# Antibody Fv substitutions against an Hpt domain-containing protein

The target was an Hpt domain-containing protein from an uncultured Eubacterium species, possibly a single domain of it. Its site was a mostly helical surface combining hydrophobic and polar side chains with a short exposed loop.

Target sequence: MQIKEFYGVIGSDYQKVFARLCSNAIITKFVKAFLQDESYCNFISEYKKGNLEDAFRAVHMFKGLCLNLGFENLSQSSIEITKALRGGKNDVTPQMIEKLTKDYNFVVENIKNIDD

Starting Fv sequence: VH: EVQLQESGPSLVKPSQTLSLTCSVTGDSANIIYWSWIRKFPGNKLEYMGYIFYNLLTEYHPSLKSRISITRDTSKNQYYLQLNSVTTEDTATYYCASNFFDVWGAGTTVTVSS VL: DIVLTQSPATLSVTPGDSVSLSCRASQSVGGELHWYQQKSHESPRLLIKYASQLESGIPSRFSGSGSGTDFTLSINSVETEDFGMYFCQQAESTLLTFGGGTKLEIK

Numbering runs sequentially along each chain and follows no antibody scheme. Binder residues are labelled heavy or light, and all others belong to the target.

At the start, the heavy chain lay against L21, F30, L65 and N68, with heavy E58 forming a salt bridge to K29. The light chain met F18 and the stretch around loop residues C22 and S23. Each candidate was built on the working design, the best one up to that point, and compared with it. However plausible, all structures and binding effects here were computed, and none was measured.

## Heavy L to I at position 55, light T to S at position 94

The predicted grip on the target tightened greatly with these substitutions, and the candidate became the working design. In CDR-H2, heavy L55 had made no lasting contact, whereas isoleucine rested against A33 and D37. In CDR-L3, light S94 kept the threonine's contacts with A25 and I26 and added K29. Heavy F52 also reached A33, L65 and L69. This broader hydrophobic contact may have helped, but neither substitution could be credited alone.

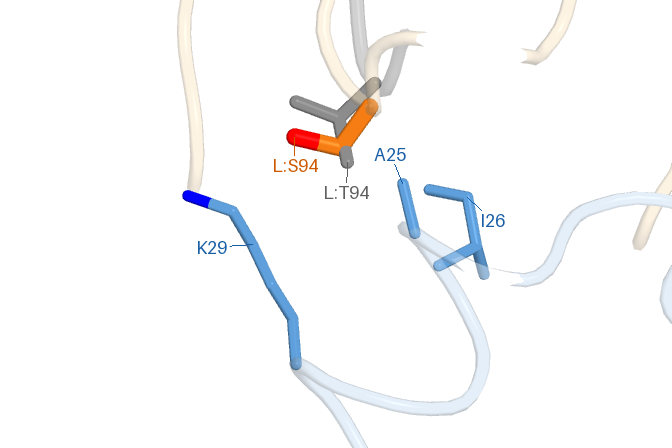
Light T to S at position 94 near A25, I26 and K29, with the old side chain gray, the new one orange and target residues blue. Dashes in these pictures mark polar contacts in a single prediction; the text follows the consensus of the predictions, so the two can differ.

## Heavy Y to L at position 33, light S to N at position 93

Carrying this pair, the binder was predicted to be much weaker than the working design. Heavy L33 in CDR-H1 still met F30, while light position 93 merely shifted from grazing A25 to grazing I26. Heavy Y53 gained contacts, but heavy I32 lost F30, heavy F99 lost C22 and light S94 lost A25. Removing the aromatic ring may have unsettled the surrounding packing.

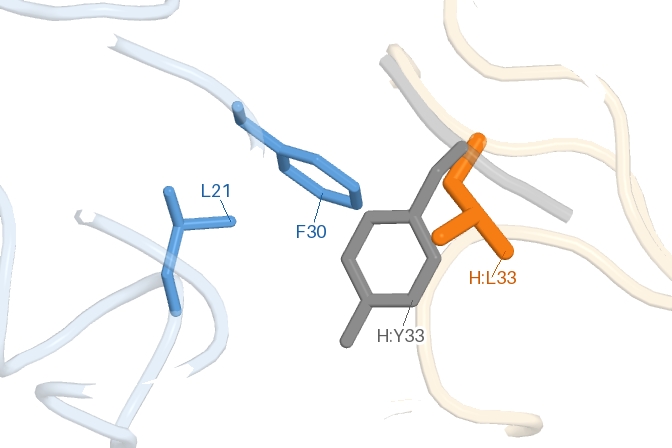
Heavy Y to L at position 33, with target L21 and F30.

## Heavy Y to L at position 53; light Y to E at position 50, E to R at position 92, S to K at position 94

Against the target, these substitutions made for a far worse predicted binder. Light Y50 in CDR-L2 had packed against F18 and C22 and hydrogen-bonded to their backbones; glutamate kept only the F18 packing. Light K94 put a positive charge beside K29, a likely source of repulsion. Heavy L53 still touched L65 and light R92 still skimmed A25, but heavy A29 lost its backbone hydrogen bond to N68.

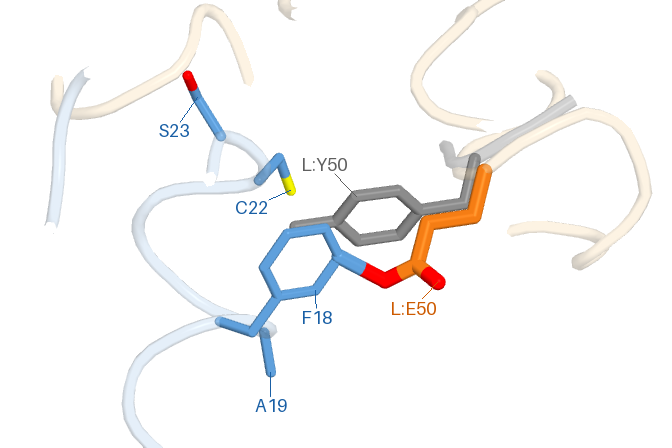
Light Y to E at position 50, with target F18, A19, C22 and S23.

## Heavy A to S at position 29

With serine at this CDR-H1 position, the modelled complex was about as stable as before, so alanine stayed. The hydrogen bond to N68 came from the binder's backbone, which either residue could supply. Heavy Y53 gained a bond to the G64 backbone without evident benefit.

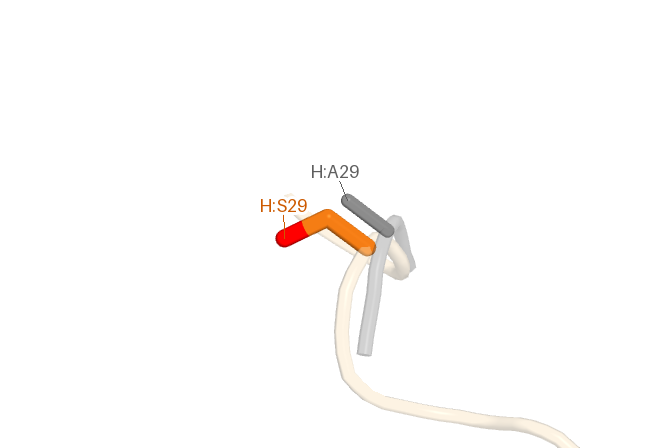
Heavy A to S at position 29, with no target residue near enough to draw.

## Heavy I to V at positions 31 and 32; light Y to I at position 50, E to Y at position 92

Predicted affinity improved with this set, which was carried forward as the working design. Heavy V31 newly brushed N68, and heavy V32 retained L21, F30 and N68. Light I50 gave up the tyrosine's hydrogen bonds but stayed against F18 and C22, a nonpolar patch suited to an aliphatic side chain. Light Y92, like the glutamate, only skimmed A25. Nearby contacts were both gained and lost, leaving no clear source for the improvement.

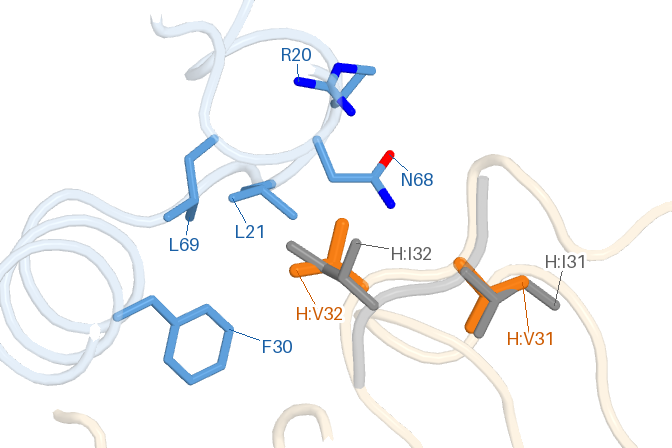
Heavy I to V at positions 31 and 32, with target R20, L21, F30, N68 and L69.

## Heavy V to I at position 32, F to I at position 99; light I to Y at position 50, A to G at position 91

This form was predicted to perform far worse than the working design. All four positions kept their partners, and light Y50 even restored hydrogen bonds to the F18 and C22 backbones, although light E32 lost its packing against S23. The contacts explained little. One possibility was that isoleucine in CDR-H3 covered L21 and C22 less well than the flat ring of heavy F99.

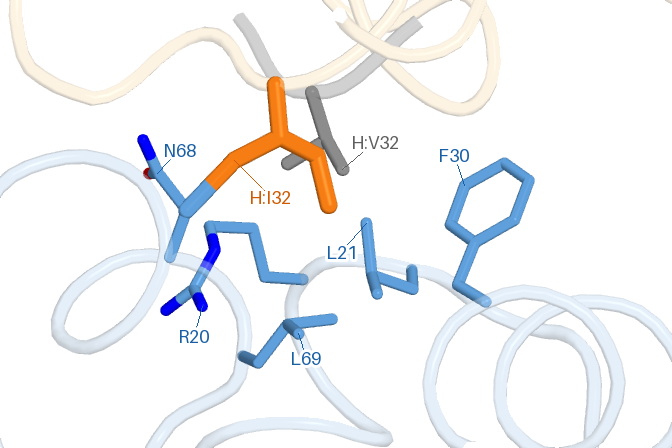
Heavy V to I at position 32, with target R20, L21, F30, N68 and L69.

## Heavy I to V at position 55, F to V at position 99

The modelled grip loosened with the two valines, and they were dropped. Heavy V55 kept A33, Q36 and D37, but heavy V99 reached only L21, where phenylalanine had also met C22. The bond from heavy A29 to N68 disappeared too. This again suggested a need for the ring at heavy position 99, though that substitution was not isolated.

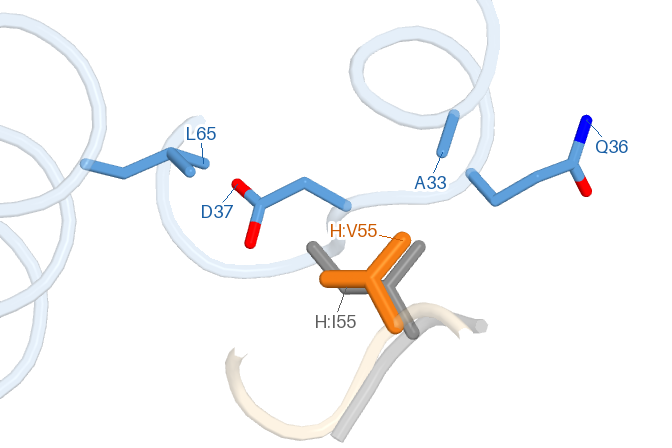
Heavy I to V at position 55, with target A33, Q36, D37 and L65.

## Light A to G at position 91

Carrying glycine here, the binder was expected to be no different in strength, and alanine was retained. This CDR-L3 residue hydrogen-bonded to S23 through its backbone, so the methyl group appeared dispensable. Light H34 lost contact with C22 at no apparent cost.

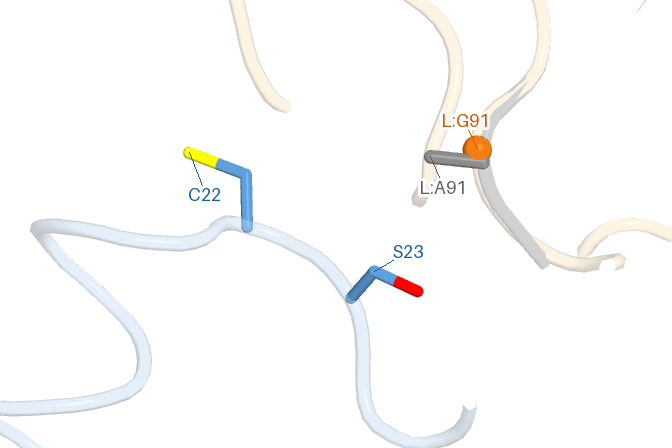
Light A to G at position 91, with target C22 and S23.

## Heavy Y to D at position 50, I to L at position 55; light I to L at position 50, S to P at position 94

These substitutions made for a much worse binder in the prediction. Heavy Y50 in CDR-H2 had packed against F30, while aspartate only grazed K29. Heavy L55 came away from the target, and light P94, lacking a hydroxyl, exchanged packing and a hydrogen bond with K29 for contact with A25. Light L50 kept F18 and C22. Heavy F52 also lost L65 and L69, so erosion of the hydrophobic center was a plausible cause.

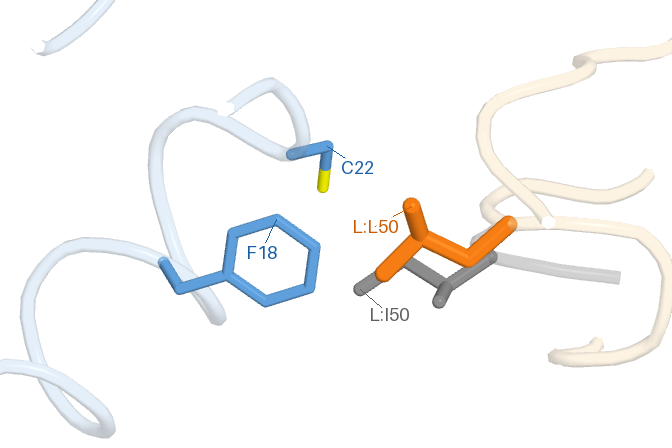
Light I to L at position 50, with target F18 and C22.

## Heavy A to S at position 29, on the updated design

With serine tried again, the complex was computed to be as stable as before, and the working design stood. The backbone bond to N68 persisted, and the added hydroxyl found no target partner.

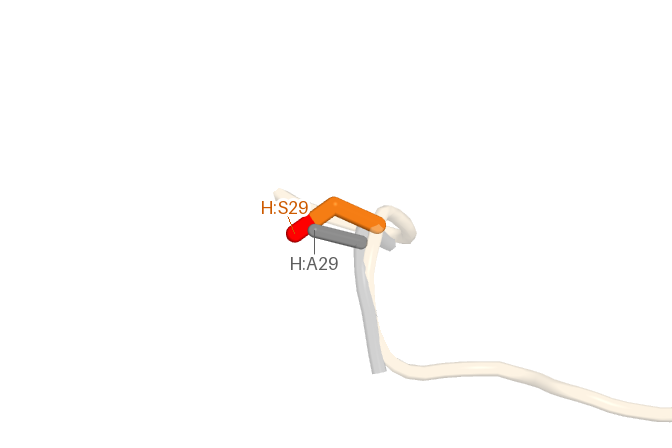
Heavy A to S at position 29, with no target residue within drawing range.

## Heavy F to Y at position 52, L to P at position 56

Predicted affinity worsened sharply with this CDR-H2 pair, which was discarded. Heavy Y52 kept F30, A33 and L65 but lost L69, and heavy P56 lost the leucine's contact with A33. Heavy V32 and heavy I55 also let go of F30 and D37, respectively. A hydroxyl may have fitted poorly among nonpolar residues, or proline may have distorted the loop.

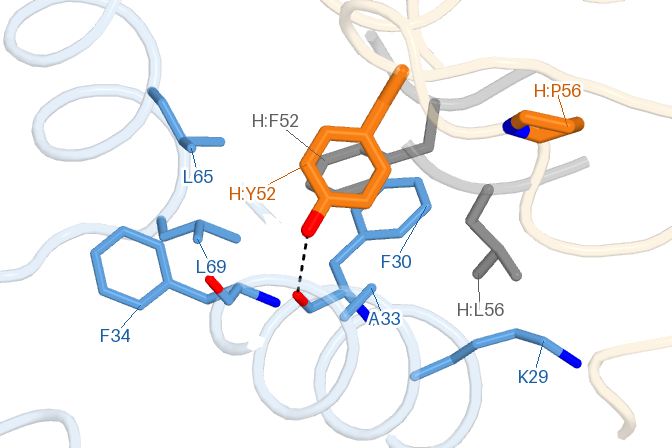
Heavy F to Y at position 52 and L to P at position 56, with target K29, F30, A33, F34, L65 and L69.

## Light S to T at position 94

The threonine form was predicted to perform on a par with the working design, so serine stayed. It lost the hydrogen bond to K29 but packed against A25, I26 and K29. Either small hydroxyl-bearing residue seemed to suit this spot.

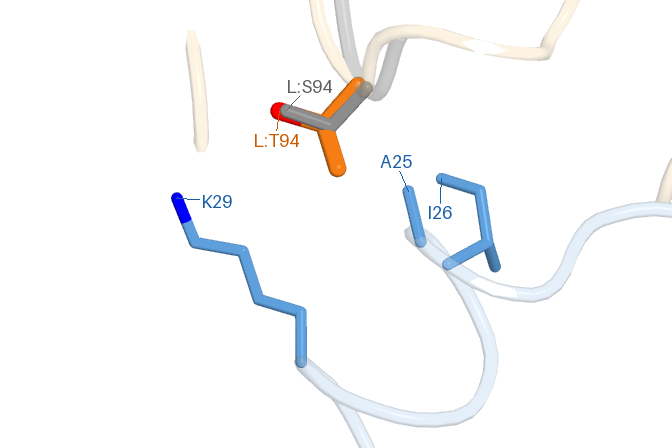
Light S to T at position 94, with target A25, I26 and K29.

## Light I to V at position 50

The computed grip neither tightened nor loosened with valine, and isoleucine was kept. Both met F18 and C22, suggesting that a compact branched side chain was enough for this patch.

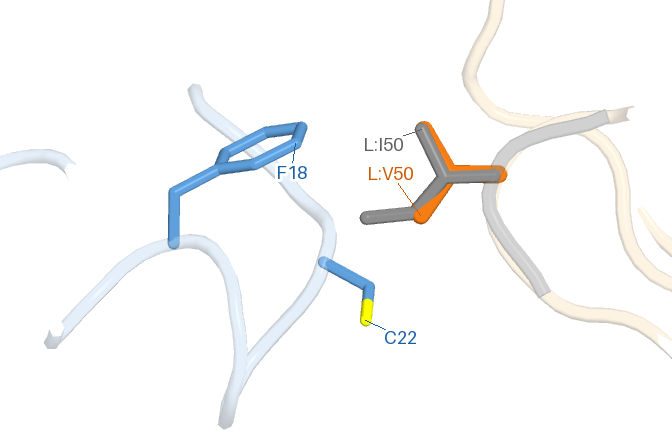
Light I to V at position 50, with target F18 and C22.

## Heavy F to G at position 100

Carrying this CDR-H3 substitution, the binder was predicted to be stronger, and it became the working design. Neither residue touched the target consistently. Elsewhere, heavy Y33 and heavy Y50 gained I26 and heavy L56 regained K29, while heavy A29 lost its bond to N68. The effect was presumably indirect, with removal of the bulky ring letting neighboring loops settle differently.

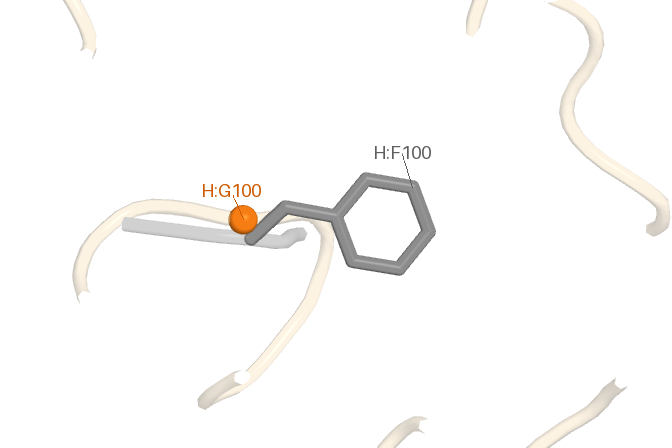
Heavy F to G at position 100, with no target residue close enough to show.

## Heavy I to L at position 55, light S to T at position 94

These reversions left predicted binding essentially unchanged and were not adopted. Heavy L55 now held A33, Q36 and D37 and added L65, while light T94 traded the K29 hydrogen bond for contact with A25. Undoing the first candidate thus cost little here, suggesting that its benefit depended on the surrounding residues.

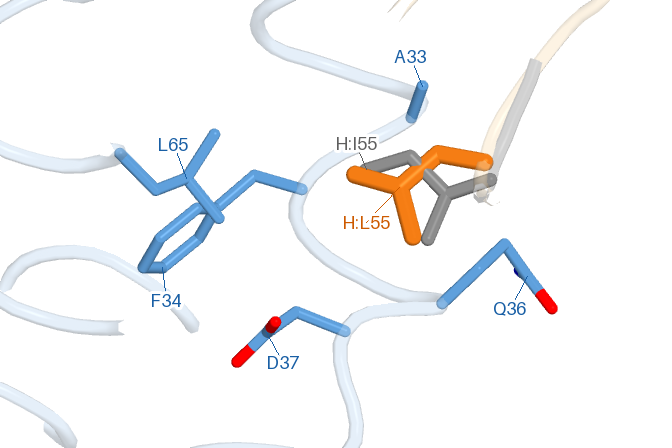
Heavy I to L at position 55, with target A33, F34, Q36, D37 and L65.

## Heavy A to S at position 29, alongside heavy G100

With serine in this background, the modelled complex was again about as stable, and alanine remained. Alanine now only brushed R20 and N68, and serine only N68, leaving the side chain little to contribute.

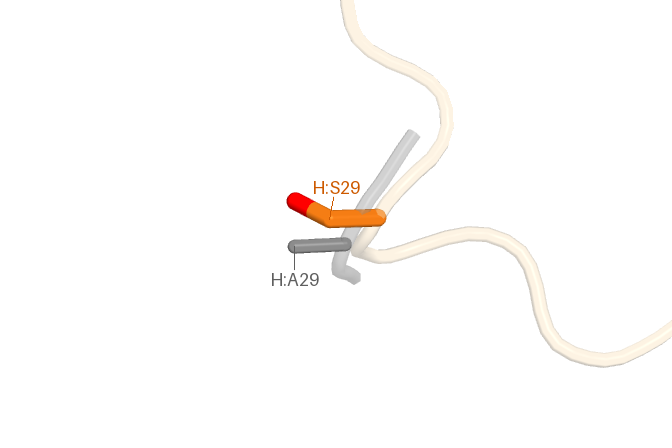
Heavy A to S at position 29, with no target residue in drawing distance.

## Heavy L to M at position 56

Predicted affinity was maintained with methionine, which was not taken forward. It kept F30 and A33 but lost K29, while heavy I55 gained L65. A flexible hydrophobic side chain apparently served as well as leucine.

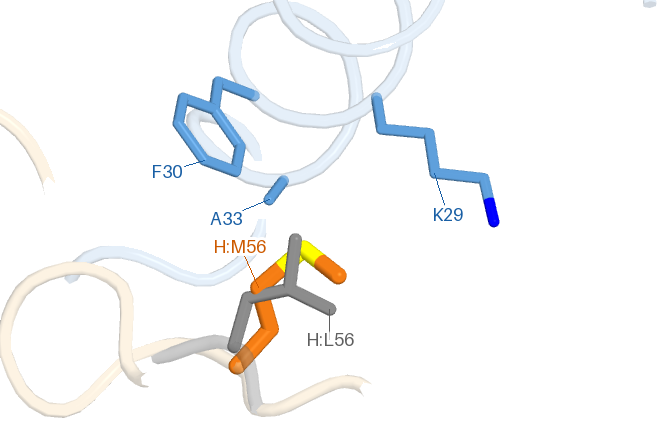
Heavy L to M at position 56, with target K29, F30 and A33.

## Heavy V to I at position 32

The isoleucine form was expected to perform about as well as the working design, so valine stayed. It kept L21, F30 and N68 and added R20 without evident gain. With light G91 also neutral alone, the earlier loss involving both more likely arose from heavy I99, light Y50 or the combination.

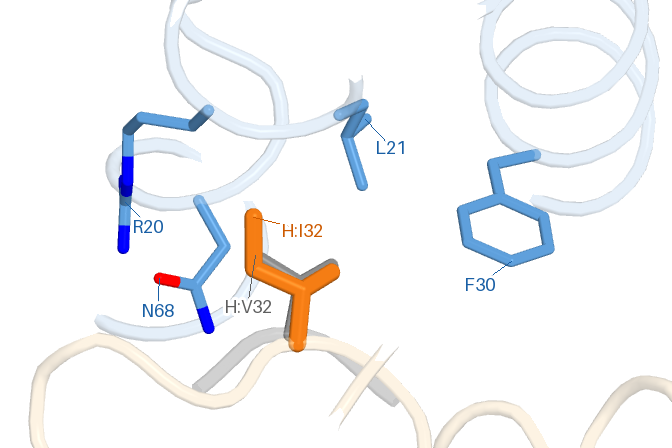
Heavy V to I at position 32, with target R20, L21, F30 and N68.

## The resulting design and what the target favored

The best design was the candidate that introduced heavy G100. It also carried heavy V31, V32 and I55 and light I50, Y92 and S94. It was predicted to bind far better than the start, with a confidently modelled interface.

Final sequence: VH: EVQLQESGPSLVKPSQTLSLTCSVTGDSANVVYWSWIRKFPGNKLEYMGYIFYNILTEYHPSLKSRISITRDTSKNQYYLQLNSVTTEDTATYYCASNFGDVWGAGTTVTVSS VL: DIVLTQSPATLSVTPGDSVSLSCRASQSVGGELHWYQQKSHESPRLLIKIASQLESGIPSRFSGSGSGTDFTLSINSVETEDFGMYFCQQAYSSLLTFGGGTKLEIK

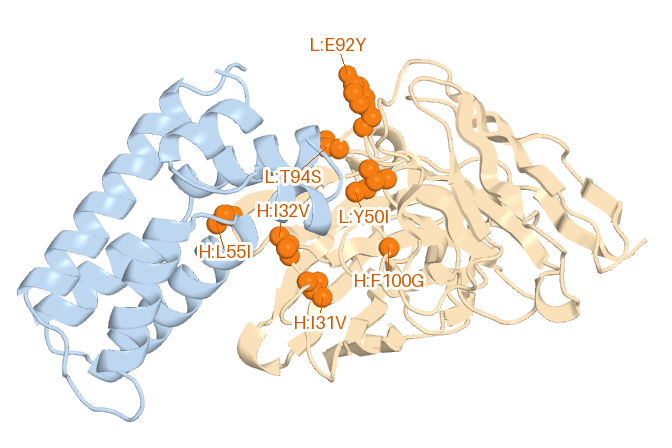
The whole final complex, with the target pale blue, the binder pale orange and side chains differing from the start as orange spheres.

The predictions favored a hydrophobic center around target F30, formed by aromatic heavy Y33, Y50 and F52 and supported by aliphatic residues at heavy positions 32, 55 and 56. They also favored heavy F99 against C22, a branched aliphatic residue at light position 50 against F18 and C22, and glycine over phenylalanine at heavy position 100.

Polar contacts surrounded that center. Heavy Y53 bonded to N68 and the G64 and L65 backbones, light E32 to N24, and light K49 to the A19 backbone. Target K29 paired with acidic heavy E58 and accepted serine or threonine at light position 94. Heavy position 29 and light position 91 tolerated the small residues tried.

The predictions argued against replacing the central aromatics, placing a positive charge beside K29 or an acid against F18 and C22, and putting proline at heavy position 56 or light position 94. These warnings all came from combined substitutions, so each remained an inference.